Target, a bacterial bifunctional deaminase-reductase C-terminal domain-containing protein from Actinomycetota (possibly one domain of it): MGQIVFDTATTLNGWIADENNSLAWLFAVDQGGLPESGLVPTEATVMVEGSTTYQWVIETESILDHPEKWQQFYGDKPTFVFTTRELPVPAGADVRFVSGSVLDVLPTIEEAAGAGDIWVVGGGDLAGQFLDAGALDEIRLSVAPVALAGGAPLLPRCIGADRLRLVSAAAHGQFARLVYTVTSPE

Starting design, a 65-residue minibinder: SEKYRELMREMFRKLANGGSDDPEEMSRIMDEFFRKLREAGEATPEIVIEVFILLLKYFQAALGN

Folding the sequences together gives this model.
Amino acid sequence: MGQIVFDTATTLNGWIADENNSLAWLFAVDQGGLPESGLVPTEATVMVEGSTTYQWVIETESILDHPEKWQQFYGDKPTFVFTTRELPVPAGADVRFVSGSVLDVLPTIEEAAGAGDIWVVGGGDLAGQFLDAGALDEIRLSVAPVALAGGAPLLPRCIGADRLRLVSAAAHGQFARLVYTVTSPE
Amino acid sequence: SEKYRELMREMFRKLANGGSDDPEEMSRIMDEFFRKLREAGEATPEIVIEVFILLLKYFQAALGN
């Protein structure tokens, strides 16, 4: 089976959005000639996200009126959306609504991924639920040269050094790119 | 390419200057970027997917997560 990956941006001190849920601080950072593949998990074959992220995508790009955009943005990747609501599906999109615990849903997600990787898009609490289930294999961070006094937390969980192994650290433009593997508790 | 980088910086500057706080303005900024990228001959499917996924990665953080 492939890896289950949480890949996101963060401030130096562990926030993913400011107190007003704004990302202006992130977009102000010099991107340093953005990479083609090293900062995004384009190799993942399945995407997992919350309903708020899904709704933002279809509303912001008017995808229900322009369903060809789904293919342009997501390709053929199955997308699992955690929700109990009945939400619209763009024509031709492979969107699968799931609910309940991560443990209950995980076999269905893994079957869809086959040997491929699974990207948990976020947010931090959904990624935390995968961590709680022992189902999170990697955490990949793009650390911006910004600190905030508060905001939305990167990963609202306690996890000790006995469970995290640094496998990669490099500069990419003004970002520190960090990759950690997550070990199961023993 | 240098034109792709120039367009990315322009989009990010607009998003930093309030464009990321208003969904309609954000949509206009994103549509403008993709239009300019296509007009410049730089809009390969791979580039379009990578830019969208990067934006999704960034914006999911702000969406009540």

The binder has three helices. Helix 1 covers target F27 and the loop after it, while helix 2 lies against target W56 and T60. Helix 3 runs across a largely hydrophobic surface that includes target L23, V40, F73, W119 and V121, with the acidic target D7 among them.

All structures and outcomes here are computed, not measured, and reflect how a structure prediction model rates each variant's interface. Every replacement is in the binder and is made on the parent sequence, meaning the best design so far.

## Variant 1: L15W+D31K

Predicted affinity is lower with L15W+D31K. In the parent, binder L15 rests on target F27, and binder D31 sits near the similarly charged target E61. Lysine might relieve that repulsion, while tryptophan might crowd F27. The variant cannot be placed reliably, however, so neither idea can be checked.

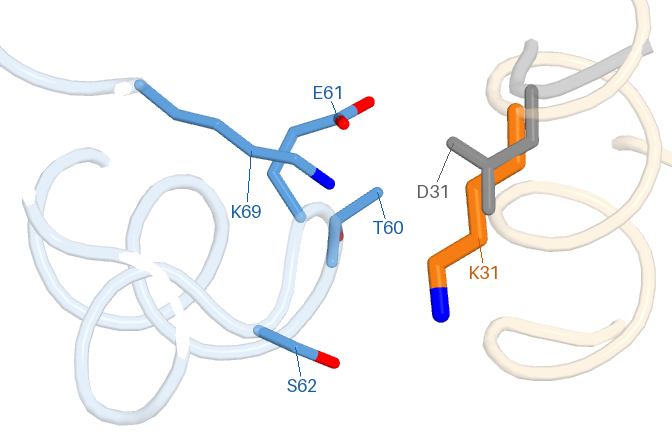
D31K near target T60, E61, S62 and K69, with the old side chain gray, the new one orange and target residues blue. These views use one predicted model apiece and draw its polar contacts as dashes; the text follows the consensus of the predictions, so the two can differ.

## Variant 2: I49Q

I49Q is predicted to be helpful and enters the parent sequence. The isoleucine, early in helix 3, only grazes target Q72 and F73. Glutamine stays peripheral, also brushing target Y74, G75 and K77. An amide may suit this edge better than a hydrocarbon, though such light contacts do not really explain the gain.

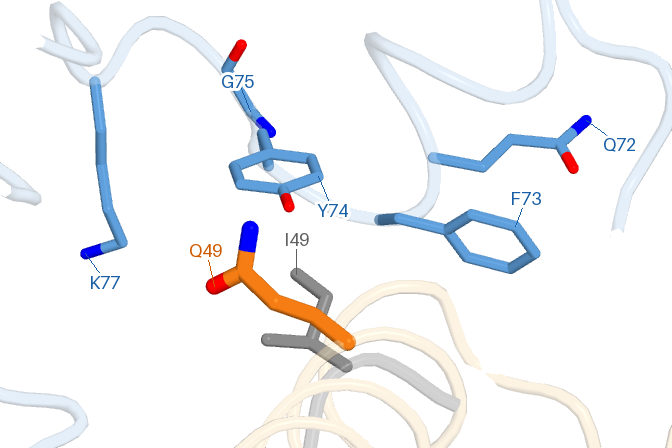
I49Q beside target Q72, F73, Y74, G75 and K77.

## Variant 3: F34Y+Q49T

The modelled interface deteriorates with F34Y+Q49T. Binder F34 leans on target F73, and tyrosine would bring a hydroxyl to that aromatic contact. Threonine at binder position 49 is shorter than glutamine and less comfortable in a helix. Either could be responsible, and the new binding geometry is uncertain.

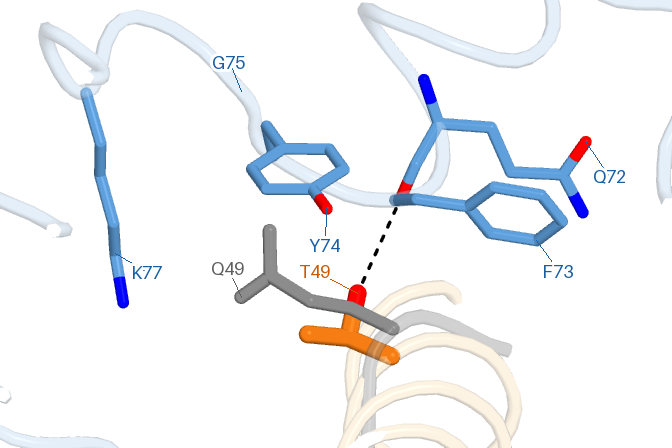
Q49T with target Q72 through G75 and K77.

## Variant 4: L15Y+F52Y+Y58R+A62G

L15Y+F52Y+Y58R+A62G is expected to hurt badly, and yields no dependable model of the complex. In the parent, binder L15, F52 and A62 touch target F27, F73 and L23 respectively. Binder Y58 nestles among target A9, L26 and F27 and hydrogen-bonds to target Q31. Putting a charged arginine in that nonpolar niche is a plausible cause, but the four replacements cannot be separated.

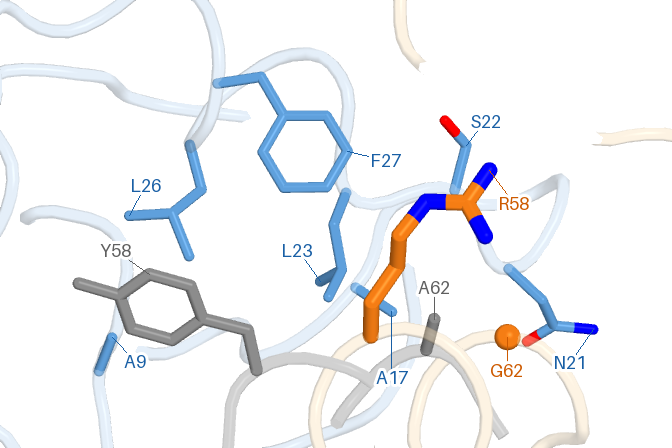
Y58R and A62G among target A9, L23, L26, F27 and their neighbors.

## Variant 5: Y4F+L15P

With Y4F+L15P, predicted affinity is far lower. Binder Y4 lies against target L34 and P35, and phenylalanine removes only its hydroxyl. Proline is the likelier problem: lacking a backbone NH, it could distort helix 1 just where it meets target F27. The modelled complex is too uncertain to confirm this.

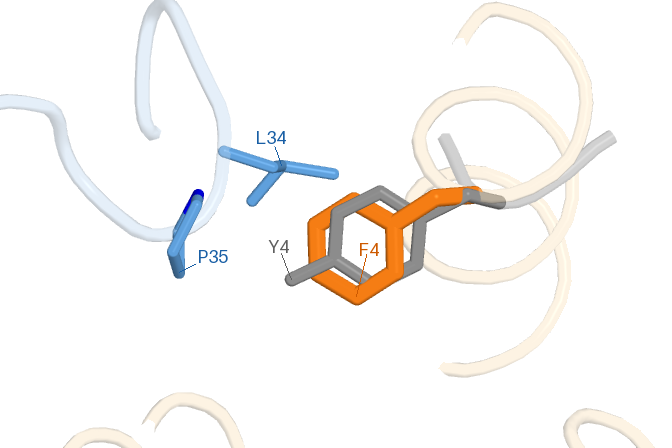
Y4F near target L34 and P35, with the variant superimposed on the earlier design's pose.

## Variant 6: F12H+L15W+A61Y+N65S

F12H+L15W+A61Y+N65S is predicted to be very harmful. It alters both binder F12 and L15, which cover target F27, and puts a large ring where binder A61 meets target I16. It also shortens binder N65, which hydrogen-bonds to target T52 and T53 in the parent. Crowding and lost contacts are both possible, but there is no trustworthy placement to inspect.

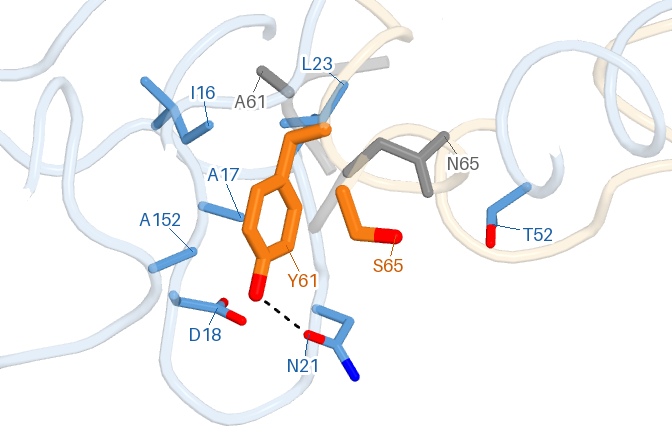
A61Y and N65S with nearby target residues, including I16, L23 and T52.

## Variant 7: S20N

S20N is predicted to be harmless but no real help, and is not kept. The serine, in the loop after helix 1, touches target F27. Asparagine keeps that contact and hydrogen-bonds to target S22 and the backbone of target L23. Meanwhile, binder D21 loses its own bond to S22, so gain and loss may cancel.

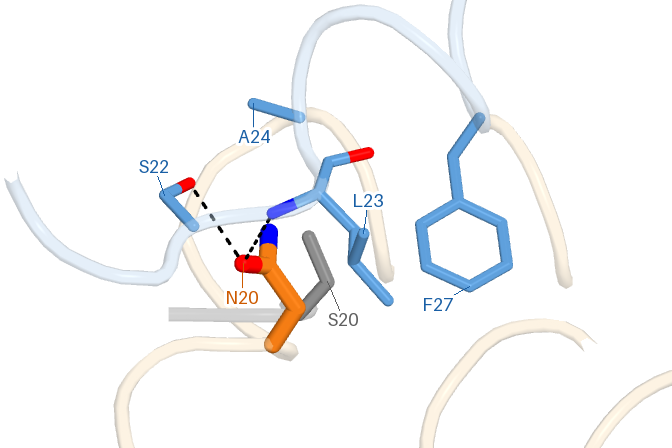
S20N alongside target S22, L23, A24 and F27.

## Variant 8: L15M+L54H+F59L+A62L

Predicted affinity is about the same after L15M+L54H+F59L+A62L, so the parent stays. Binder M15 still meets target F27, and binder H54 adds a hydrogen bond to target Q31. F59L gives up target L23 and F27 while keeping target W56, whereas A62L extends from target L23 to N21 and W56. Added bulk at one position may offset its loss a helical turn away.

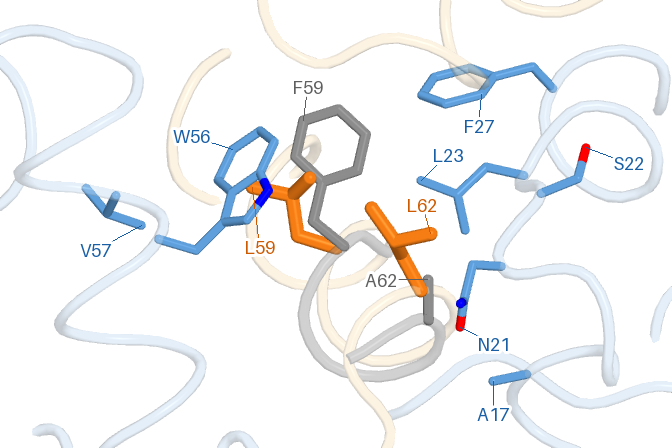
A62L and F59L with target N21, L23, F27, W56 and surrounding residues.

## Variant 9: I53L+Q60S

The modelled interface improves greatly with I53L+Q60S, and both are carried forward. Binder L53 keeps the contact with target W119 and adds target V40. Binder Q60 hydrogen-bonds to target T8 and the backbone of target V121 and G123, whereas serine bonds to target T53 and still touches V121.

Giving up hydrogen bonds can therefore accompany a better prediction. A short side chain may let helix 3 settle more comfortably, although leucine's fit could matter as much.

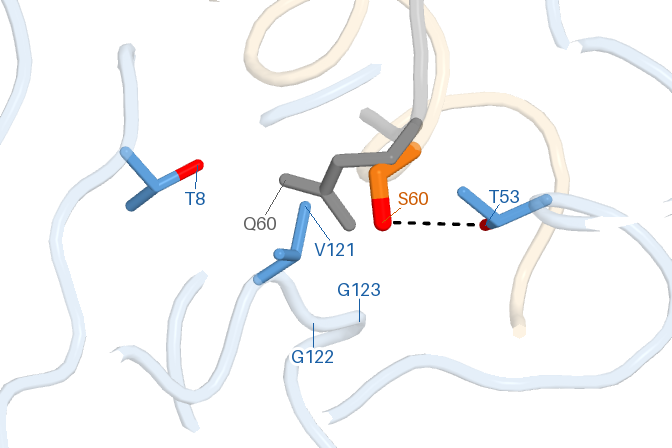
Q60S beside target T8, T53 and V121 through G123.

## Variant 10: P23Q+M26V+F52Y+L53M

P23Q+M26V+F52Y+L53M is expected to help, and becomes the parent sequence. Binder P23 has no consistent target contact, but glutamine hydrogen-bonds to target T60 and the backbone of target W56. Binder V26 touches both residues, where methionine touches only W56.

On helix 3, binder Y52 keeps target F73, leaves target W56 and hydrogen-bonds to target Q72. Binder M53 adds target T42 to V40 and W119. The new polar contacts plausibly contribute, but no single replacement can be credited. F52Y, also present in variant 4, is evidently acceptable in this combination.

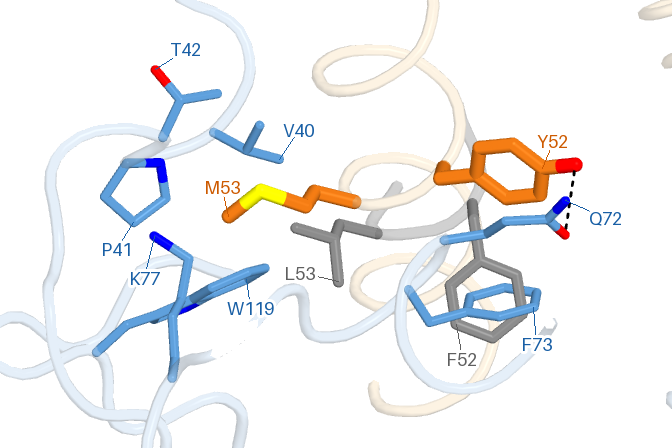
L53M and F52Y with target residues including V40, T42, Q72, F73 and W119.

## Variant 11: F12W+A61M

Predicted affinity is lower for F12W+A61M. Binder W12 meets target F27 and Q31, just as phenylalanine does. Binder M61 reaches beyond alanine's partner, target A9, to target I16, L23, W25 and L26. However, binder K57 loses its hydrogen bond to target S142, and binder Y58 loses contact with A9. The extra bulk may be displacing well-seated neighbors.

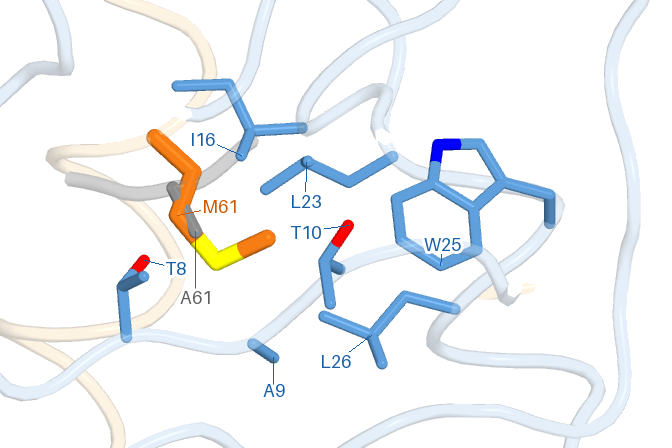
A61M among target A9, I16, L23, W25, L26 and adjacent residues.

## Variant 12: E50M+L56A+K57L+A61L

E50M+L56A+K57L+A61L makes the modelled interface deteriorate sharply. Binder E50 hydrogen-bonds to the backbone of target G38, L39 and V40. Binder K57 forms a salt bridge with target D7 and bonds to target S142 and the L39 backbone. Their nonpolar replacements still touch the target but lose all these bonds, a likely source of the damage. L56A also trades target Y74 for F73, and A61L trades target A9 for I16, so blame may be shared.

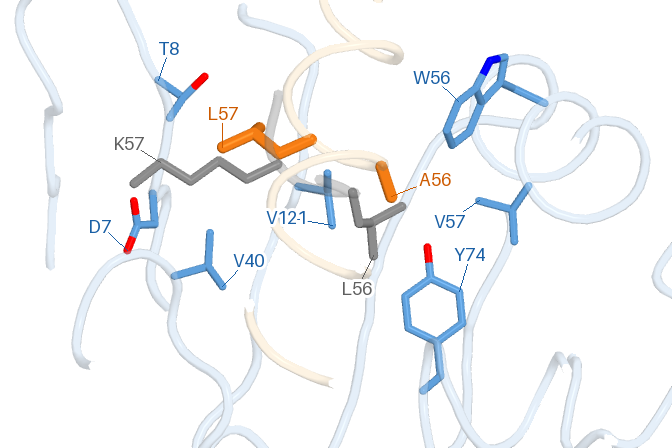
K57L and L56A near target D7, T8, V40, W56, V57, Y74 and V121.

## Variant 13: S60I

S60I alone is expected to hurt a great deal. In this parent, binder S60 touches target T53 and hydrogen-bonds to the backbone of target V121. Isoleucine contacts both, plus target G122, but cannot form that bond. Farther away, binder R9 loses its salt bridge to target D30, while binder R5 gains one to target E36. A branched, nonpolar side chain probably fits poorly against the target's backbone here and shifts the binder.

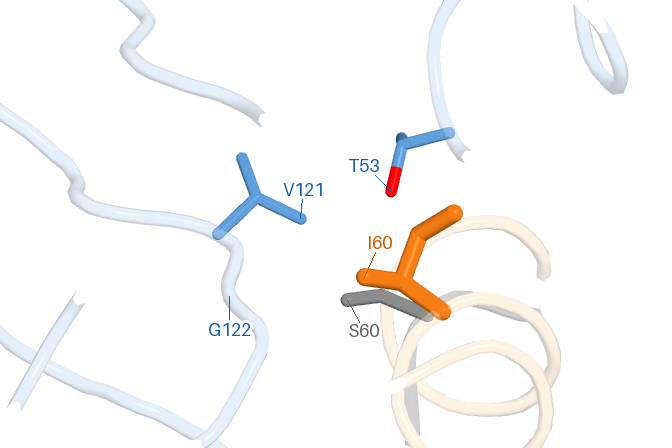
S60I against target T53, V121 and G122.

## Variant 14: M8V+Q23R

M8V+Q23R is predicted to be harmful. Binder V8 rests on target L34, which methionine only skims. Binder R23 gains a salt bridge to target E59 but loses glutamine's hydrogen bonds to target W56 and T60. The start of the binder also loses contacts with target D30, G32 and E36. The new charge pair may not repay these losses, though either replacement could be at fault.

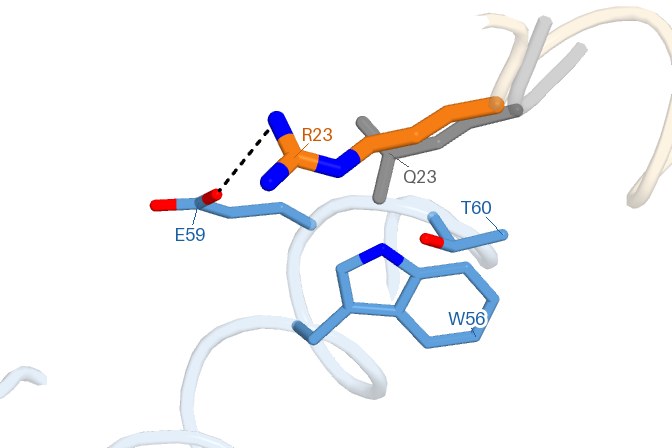
Q23R next to target W56, E59 and T60.

## Variant 15: K57Q

Predicted affinity is much lower with K57Q. Glutamine occupies much the same place as lysine, against target T8, V40 and W119, and hydrogen-bonds to target D7 and the L39 backbone. Missing are the salt bridge to D7 and the bond to target S142, along with binder R9's bridge to target D30. The positive charge appears to be valuable here, despite the nearby target R177.

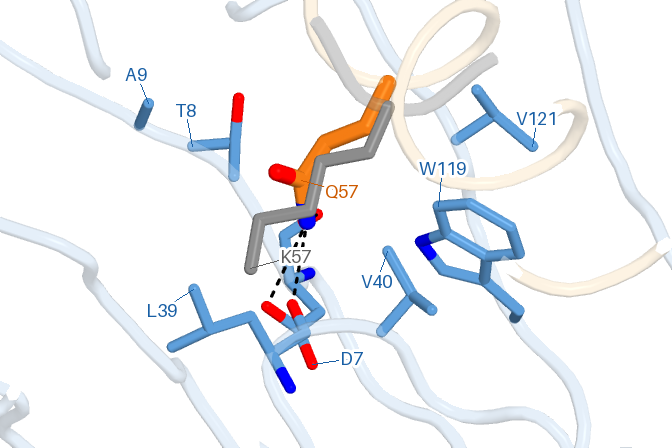
K57Q surrounded by target D7, T8, A9, L39, V40, W119 and V121.

## The best design and what the target wants

Variant 10 ranks highest, with a confidently modelled interface and predicted affinity far above the starting design's. It differs from the start by P23Q+M26V+I49Q+F52Y+I53M+Q60S.

Final sequence: SEKYRELMREMFRKLANGGSDDQEEVSRIMDEFFRKLREAGEATPEIVQEVYMLLLKYFSAALGN

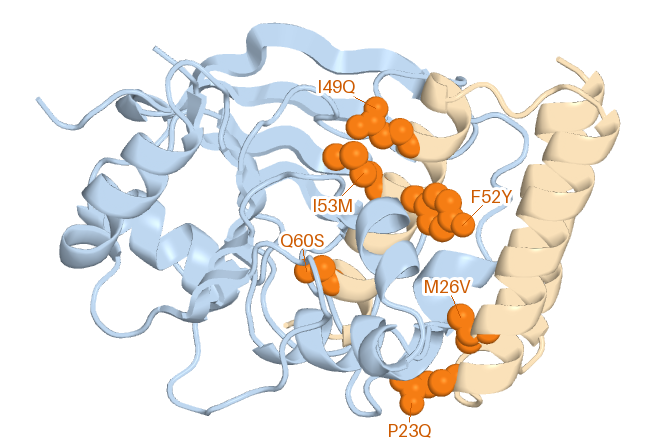
The final complex, with the target pale blue, the binder pale orange and side chains that differ from the start as orange spheres.

The predictions favor an interface carried by helix 3. Single replacements give the clearest guidance: lysine at binder position 57 to pair with target D7, a small polar serine at 60 beside target T53 and V121, and glutamine over isoleucine at the peripheral position 49.

Contacts and combined replacements suggest the rest. On helix 3, the models favor glutamate at 50 for the backbone of target G38 to V40, tyrosines at 52 and 58 that both pack and hydrogen-bond, and leucine or methionine at 53 against target V40 and W119. On the flanks, they favor binder F12 and L15 over target F27, and binder Q23 bonding to target W56 and T60.

They argue against neutralizing binder position 57 or putting a branched hydrophobic residue at 60. Bulky residues at 61, and aromatics or proline at 15, appear only in variants with lower predicted affinity, although always alongside other replacements.